Mutating a nanobody against a ribonuclease P protein

The starting design is a nanobody that meets its target, the ribonuclease P protein component from Planctomycetota, through its CDR3 loop. The binding outcomes and structures here are all predictions, with no experimental measurements behind them.

Target sequence: MTARMRFPKTRRLSGNKAFDAVFAAKRSASNRLLVVYALKNSLSYSRLGISVSRRIGSAVRRNRIKRLIREAFRLERDQLPAGYDFVCVARASEKPLLADYRKALVTVAARAIASKASPRREKNTPEG

Starting nanobody: QVQLQESGGGLVQAGGSLTLSCAVSGLTFSDSIMGWFRQAPGKEREFVAAISRSGGSTYYTDSVKGRFTISRDNAKNTVFLQMNSLKPEDTAVYYCAAVNLDLLDLWYEKRLYHYWGQGTQVTVSS

In silico complex, binder last:
């Protein structure tokens, strides 16, 4: 099967609402390359959203980082848990390779899922 | 269980100074990254300052560099924001925020902070 054809737009998480929902679950972990947030979804597959700050560099550099993370997600699909919406926030790093992102994504996503979630209501509503 | 409580806000003349405090309970304070954010009427909450777990690294938004100083006292579970040379555009509700993730270069990103206080009003009159 052609993996490029099997990574459709439905596997991409997009829109502020979807990103906000994943962040609000507060199920997260990080290493030197990525901060990853996870939210259980109702699908048989996982989706990926990517955030790369303008502070990291030029549009060309940011787009390269996004492409590497998407490719890492595609290549590690079978190692990653199904049924989660993931948001990856890229960190500044010197010349990261695809292999670095592949290892980081699998490791950090697993830790994010294992972390204890904190409901947004408890954090942002001090009255109750 | 985690509580962040800001204090020290108020009304001050332009050019004046205020010190904000944020007392933290229900988490291991020495393991947390602390930040200050602010929200002016009709605007989104924006990053002001952040401080590493040890206090060894600090970050500031450009509009407050040289005027504001973030600090922390891990023995008292408190983070501070010293605000000098205040301007009317500093008028906002100021929020304390915390997270026990290693943020490195992402200290400005409000979505990564898990715990928030209720805020304290700072009003700078001209």

Residues are numbered sequentially along each chain, not by an antibody scheme. The loop lies across the target's strand residues Ser28, Ser30, Tyr37 and Val89, reaching Phe23 and Arg55 in helices and Lys26, Ser53, Arg91 and Ala92 in loops. Each variant is made from, and compared with, the best design so far, called the template.

1. Does histidine in place of the binder's Tyr108, which hydrogen-bonds to the target's Ser53 and leans on its Arg55, improve binding, or is it a liability? Neither; it is predicted to be about neutral, and the template stays. Histidine keeps the Arg55 contact but loses Ser53, and backbone hydrogen bonds to the target's Ser30 and Arg91 are lost elsewhere. Tyrosine seems dispensable here.

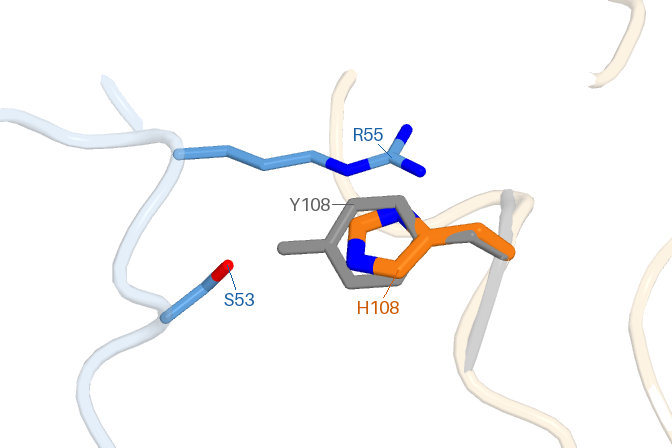
Histidine (orange) in place of the binder's Tyr108 (gray), with target Ser53 and Arg55 (blue). Here and below, any dashes link polar atoms that lie close in one sampled model; the text goes by what most predictions agree on, which may be fewer bonds.

2. The binder's Tyr115 only grazes the target's Ser118. What does arginine in its place do to predicted binding? Decline. The variant has no reliable modelled position and is dropped. Added positive charge may sit poorly beside this lysine- and arginine-rich stretch of the target.

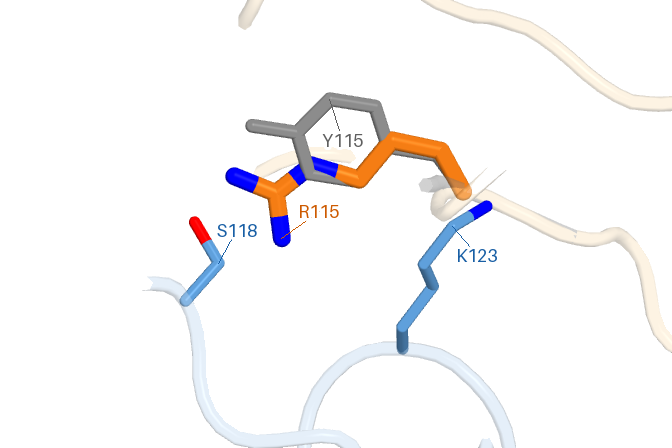
Arginine at binder position 115, overlaid on the template's pose, with target Ser118 and Lys123.

3. The next variant has serine in place of Ile33, phenylalanine in place of Leu101 and histidine in place of Tyr108. Ile33, in CDR1, has no steady contact; Leu101 rests on the target's Ser28 and Ala29, and Tyr108 on its Ser53 and Arg55. Does the variant retain less affinity than the template? No, it is predicted to hold more, and becomes the template. Phe101 meets the target's Val35, His108 keeps both partners, and Ser33 stays out of contact. The binder's Asp102 loses its hydrogen bond to the target's Ser30 and its salt bridge to Arg91. The new hydrophobic contact plausibly helps, but no variant isolates it.

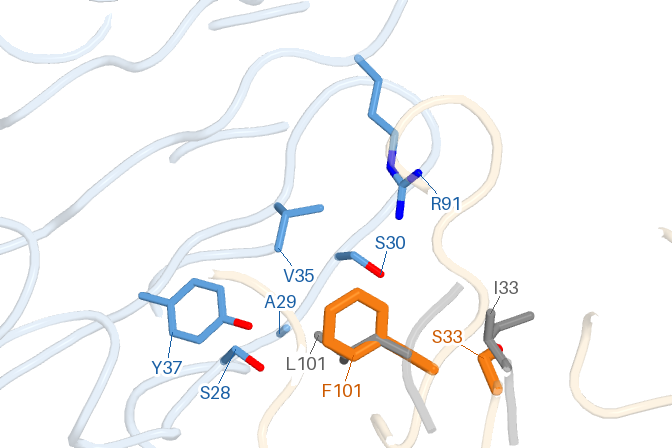
Phenylalanine at binder position 101 and serine at 33, with target Ser28, Ala29, Val35 and Arg91.

4. The binder's Leu112 nestles against the target's Phe23, Tyr37 and Val89, and its backbone hydrogen-bonds to Tyr37. Would serine in its place hurt the binder's grip? Yes, predicted binding weakens greatly, and no dependable pose emerges. A small polar side chain probably leaves this hydrophobic patch unfilled.

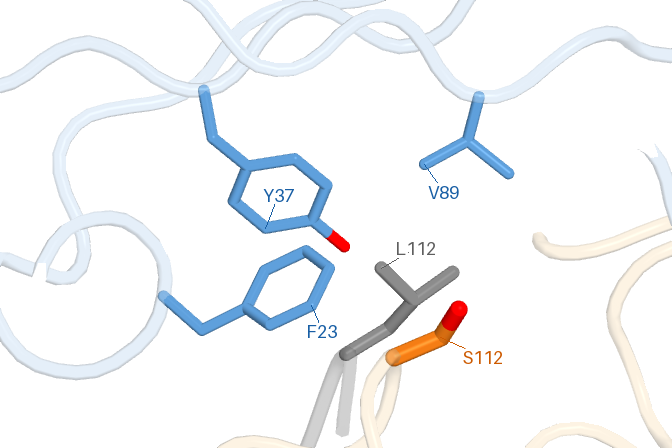
Serine at binder position 112, with target Phe23, Tyr37 and Val89.

5. Might tryptophan in place of Leu112, on that same patch, make this a weaker binder? Yes, a far weaker one by prediction, with its placement uncertain. Tryptophan is hydrophobic but much bulkier, so together with the serine result this suggests that size matters as well as oiliness.

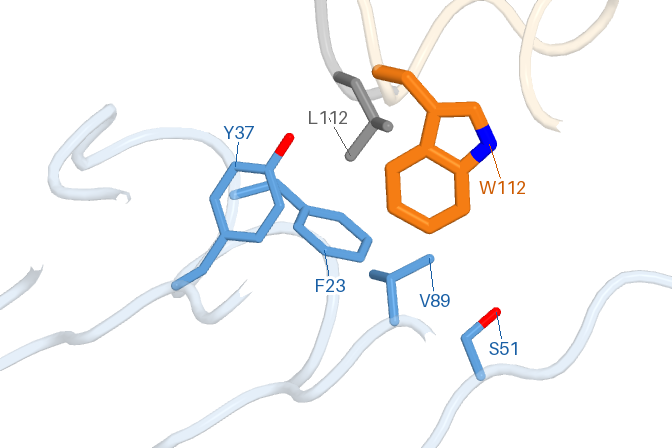
Tryptophan at binder position 112, with target Phe23, Tyr37, Ser51 and Val89.

6. The template's Arg111 lies against the target's Phe23 and hydrogen-bonds to its Ser51. Is tryptophan in its place an upgrade? No, a large predicted downgrade, leaving no trustworthy pose. Arginine can lie along an aromatic ring while donating hydrogen bonds from its tip, a combination that rigid tryptophan probably cannot reproduce here.

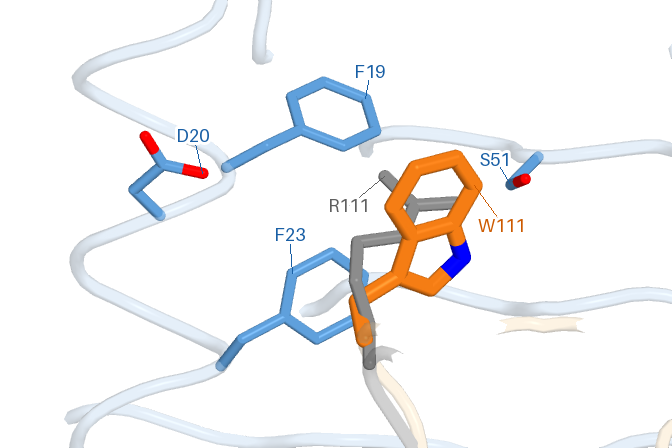
Tryptophan at binder position 111, with target Phe19, Asp20, Phe23 and Ser51.

7. Does isoleucine in place of Leu106, which sits against the target's Val89 and Arg91, help binding, or is it a liability? It is a predicted liability. Isoleucine keeps Val89 but loses Arg91, and the binder shifts on the target. The two side chains are the same size, so branching nearer the backbone likely spoils the fit.

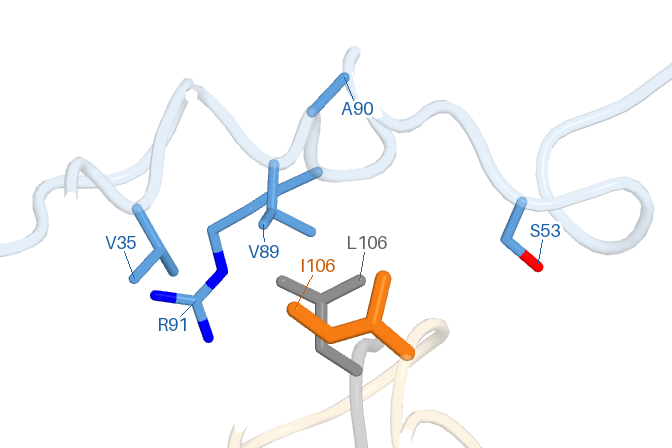
Isoleucine at binder position 106, with target Val35, Val89 and Arg91.

8. Here serine stands in place of Leu106, isoleucine in place of Leu112 and serine in place of Tyr115. The leucines cover the target's Phe23, Tyr37, Val89 and Arg91, and Tyr115 now hydrogen-bonds to its Ser118. What is the predicted consequence for binding? A steep decline, with no settled pose. Disturbing both leucines probably undoes the hydrophobic packing, though the blame cannot be divided.

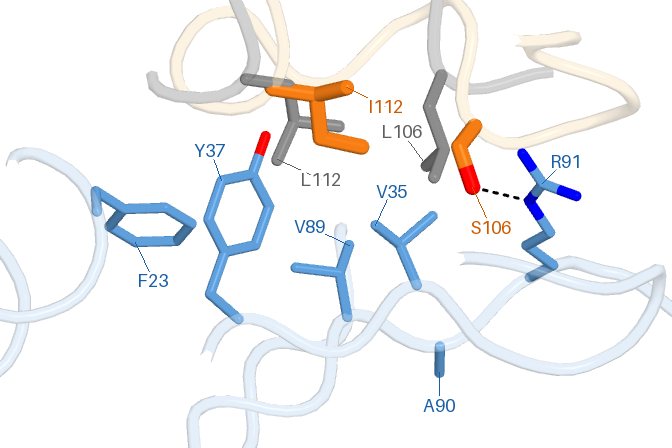
Isoleucine at binder position 112 and serine at 106, with target Phe23, Tyr37, Val89 and Arg91.

9. Leu106 touches the target's Val89 and Arg91, His114 hydrogen-bonds to its Lys26, Tyr37 and Ser118, and Tyr115 also bonds to Ser118. With alanine in place of Leu106, serine in place of His114 and tryptophan in place of Tyr115, is less affinity retained? Yes, far less is predicted, and the binder cannot be placed reliably. The two shortened side chains may leave gaps, but none of the mutations is tested alone.

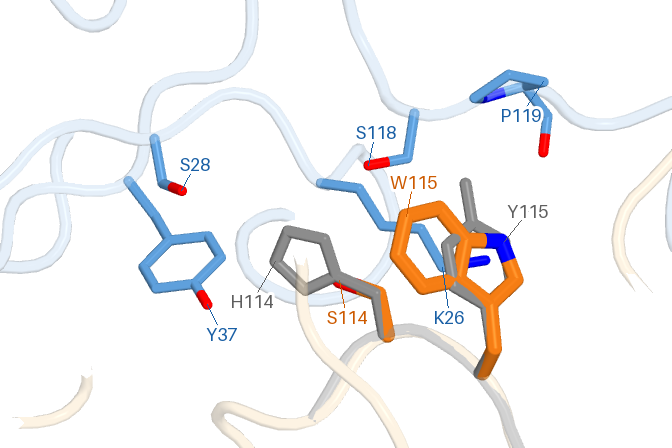
Serine at binder position 114 and tryptophan at 115, overlaid on the template's pose, with target Lys26, Tyr37 and Ser118.

10. Leu103 bonds to the target's Arg91 through its backbone, Leu106 contacts Val89 and Arg91, and Arg111 contacts Phe23 and Ser51. Would threonine in place of Leu103, phenylalanine in place of Leu106 and proline in place of Arg111 hurt the grip? Yes, the modelled grip weakens sharply, and the pose is in doubt. Proline could distort the loop and phenylalanine could crowd it; their effects are not separated.

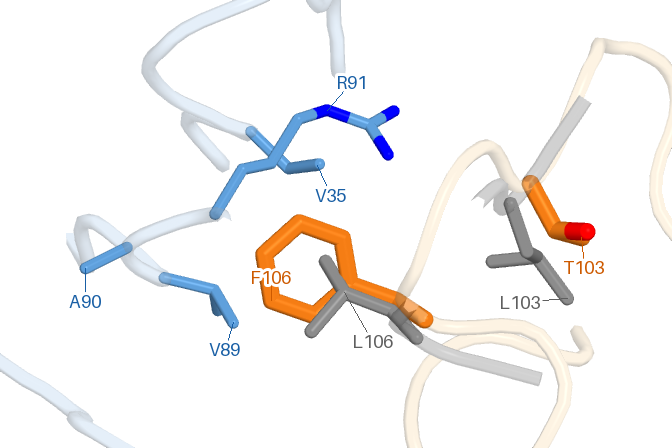
Phenylalanine at binder position 106 and threonine at 103, overlaid on the template's pose, with target Val89 and Arg91.

11. Do histidine in place of Arg111, aspartate in place of His114 and leucine in place of Tyr115 make a weaker binder? The old residues span the target's Phe23, Ser51, Lys26, Tyr37 and Ser118. The prediction is yes, much weaker, with no credible pose. The new side chains may be unable to rebuild the hydrogen bonds, and negative charge near the target's Lys26 does not rescue the combination.

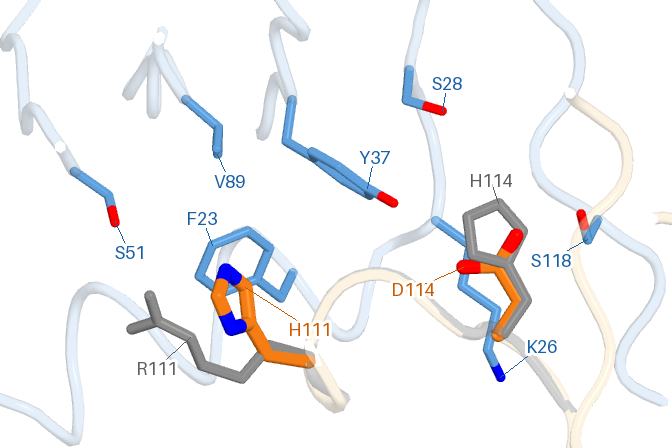
Aspartate at binder position 114 and histidine at 111, overlaid on the template's pose, with target Phe23, Lys26 and Tyr37.

12. His114 rests against the target's Lys26 and Tyr37, hydrogen-bonding to both and to Ser118. Is glutamine in its place an upgrade? No, it is computed to be a large downgrade, without a dependable pose. Glutamine can also form hydrogen bonds, so the shape of histidine's compact ring probably matters too.

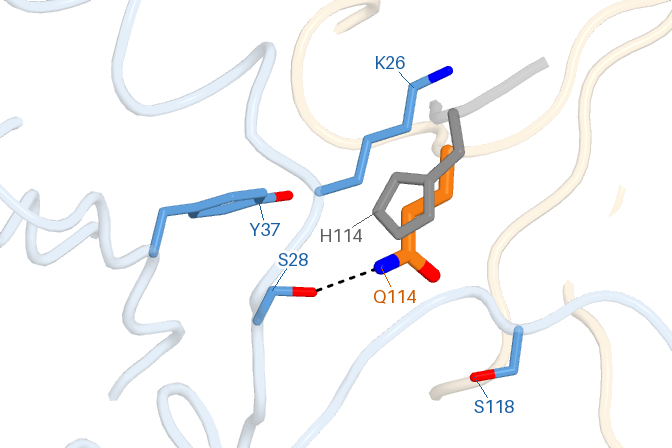
Glutamine at binder position 114, with target Lys26, Tyr37 and Ser118.

13. Leu103 bonds to the target's Arg91, Arg111 to its Ser51 and Tyr115 to its Ser118. Do lysine in place of Leu103, lysine in place of Arg111 and arginine in place of Tyr115 improve binding, or are they a liability? Together they are a severe predicted liability, and placement is unreliable. Arginine at 115 was unfavorable alone on the starting design, and still more positive charge may be repelled by this basic target.

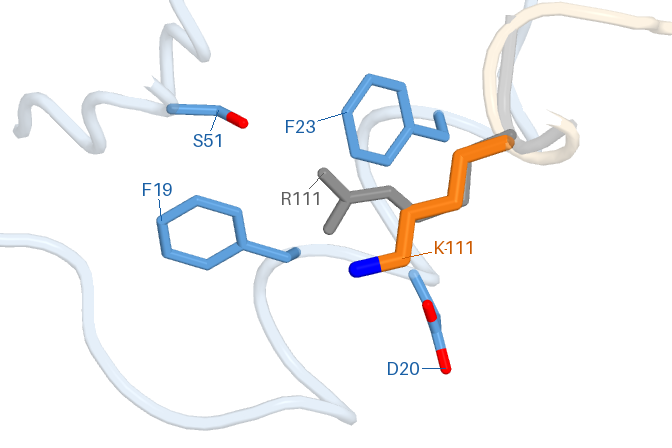
Lysine at binder position 111, overlaid on the template's pose, with target Phe19, Asp20, Phe23 and Ser51.

14. Leu106 touches the target's Val89 and Arg91, His114 its Lys26, Tyr37 and Ser118, and Tyr115 its Ser118. What follows from proline in place of Leu106, tyrosine in place of His114 and phenylalanine in place of Tyr115? A large decline in predicted binding, with no clear pose. Proline constrains the backbone, tyrosine is longer than histidine, and phenylalanine lacks a hydroxyl; any of these could contribute.

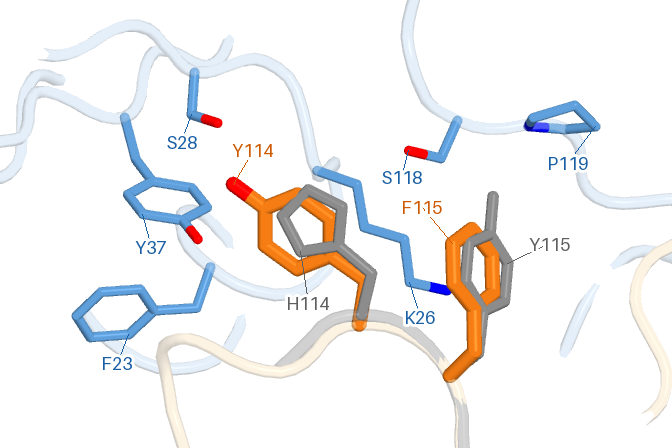
Tyrosine at binder position 114 and phenylalanine at 115, overlaid on the template's pose, with target Lys26, Tyr37 and Ser118.

15. With methionine in place of Leu106, against the target's Val89 and Arg91, does the binder retain less affinity? Yes, much less is expected, and the modelled position is uncertain. As with isoleucine, being hydrophobic is apparently not enough, which points to leucine's particular branched shape.

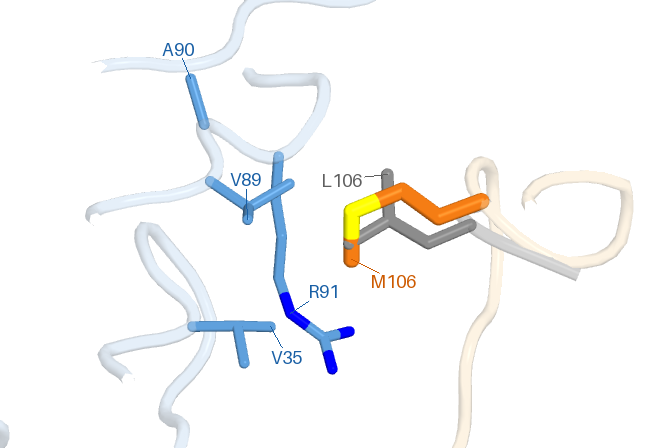
Methionine at binder position 106, with target Val35, Val89 and Arg91.

16. Would aspartate in place of Glu109, which only brushes the target's Ser53, hurt the grip? No, it is predicted to improve it, and this variant becomes the template. Asp109 keeps the charge on a shorter side chain and makes just a glancing contact with the target's Val89. The contacts do not explain the gain.

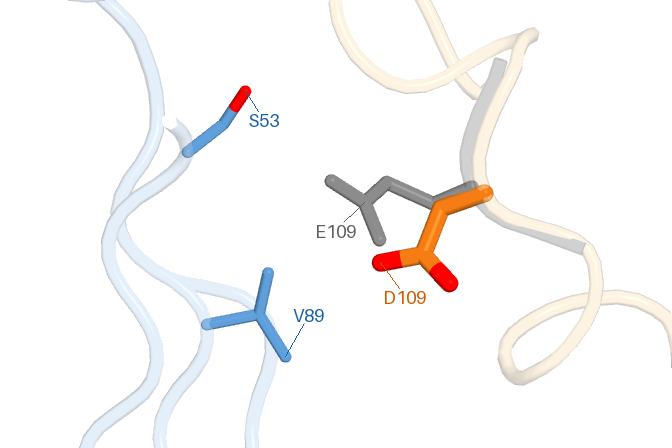
Aspartate at binder position 109, with target Ser53 and Val89.

17. Asp102 bonds to the target's Arg91 through its backbone, Leu104 skims that arginine, and Arg111 engages the target's Phe23 and Ser51. Might tyrosine in place of Asp102, serine in place of Leu104 and valine in place of Arg111 make a weaker binder? Yes, far weaker in the prediction, with no firm pose. Removing Arg111 is a plausible cause, given the tryptophan result, but the other mutations may share the blame.

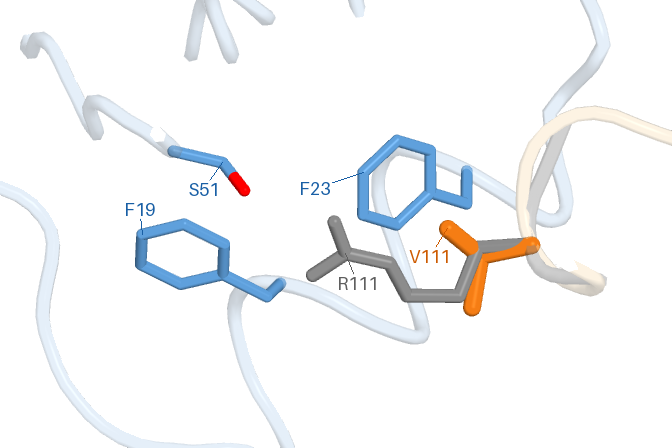
Valine at binder position 111, overlaid on the template's pose, with target Phe19, Phe23 and Ser51.

18. Is glutamate in place of Leu104, which has only a faint contact with the target's Arg91, an upgrade? Yes, a predicted upgrade, and it is kept. Glu104 forms a salt bridge with Arg91, likely helping by turning a marginal hydrophobic contact into a pairing of opposite charges.

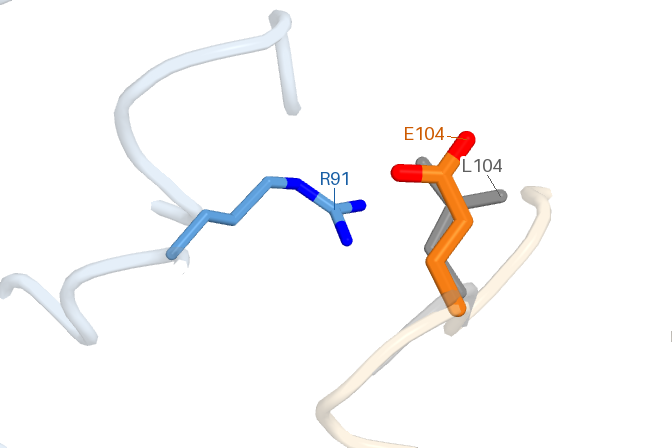
Glutamate at binder position 104, with target Arg91.

That last variant is the best overall, carrying Ser33, Phe101, Glu104, His108 and Asp109. It is predicted to bind far better than the starting design, and its interface is modelled with confidence.

Final nanobody: QVQLQESGGGLVQAGGSLTLSCAVSGLTFSDSSMGWFRQAPGKEREFVAAISRSGGSTYYTDSVKGRFTISRDNAKNTVFLQMNSLKPEDTAVYYCAAVNFDLEDLWHDKRLYHYWGQGTQVTVSS

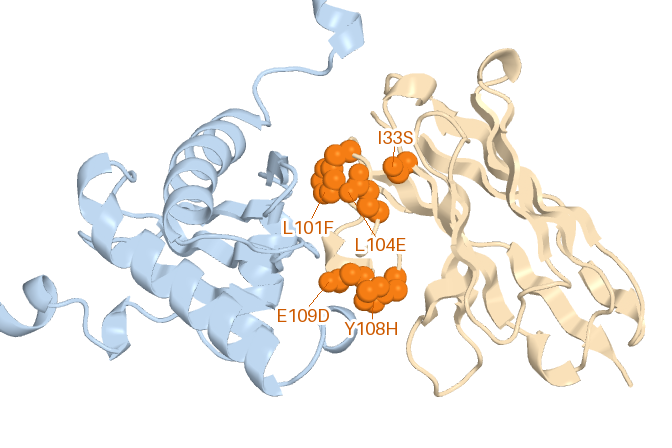
The whole final complex, with the target pale blue, the binder pale orange and side chains that differ from the start as orange spheres.

What does this target want from a binder? The predictions favor a CDR3 that surrounds the target's Arg91, with backbone hydrogen bonds from binder positions 102 and 103 and salt bridges from Glu104 and Asp105. They favor leucines at 106 and 112 over the target's Val89, Phe23 and Tyr37, arginine at 111 against its Phe23 and Ser51, and histidine at 114 beside its Lys26 and Tyr37. Position 108 accepts tyrosine or histidine by the target's Arg55, and aspartate is preferred to glutamate at 109. Phenylalanine at 101, on the target's Val35, has support only as part of a combination.

The predictions argue against arginine at 115 and against replacing the binder's Leu106, Arg111, Leu112 or His114. At 106 and 114, even chemically similar substitutes fare poorly. The gains from single mutations come instead at positions that had little contact to lose.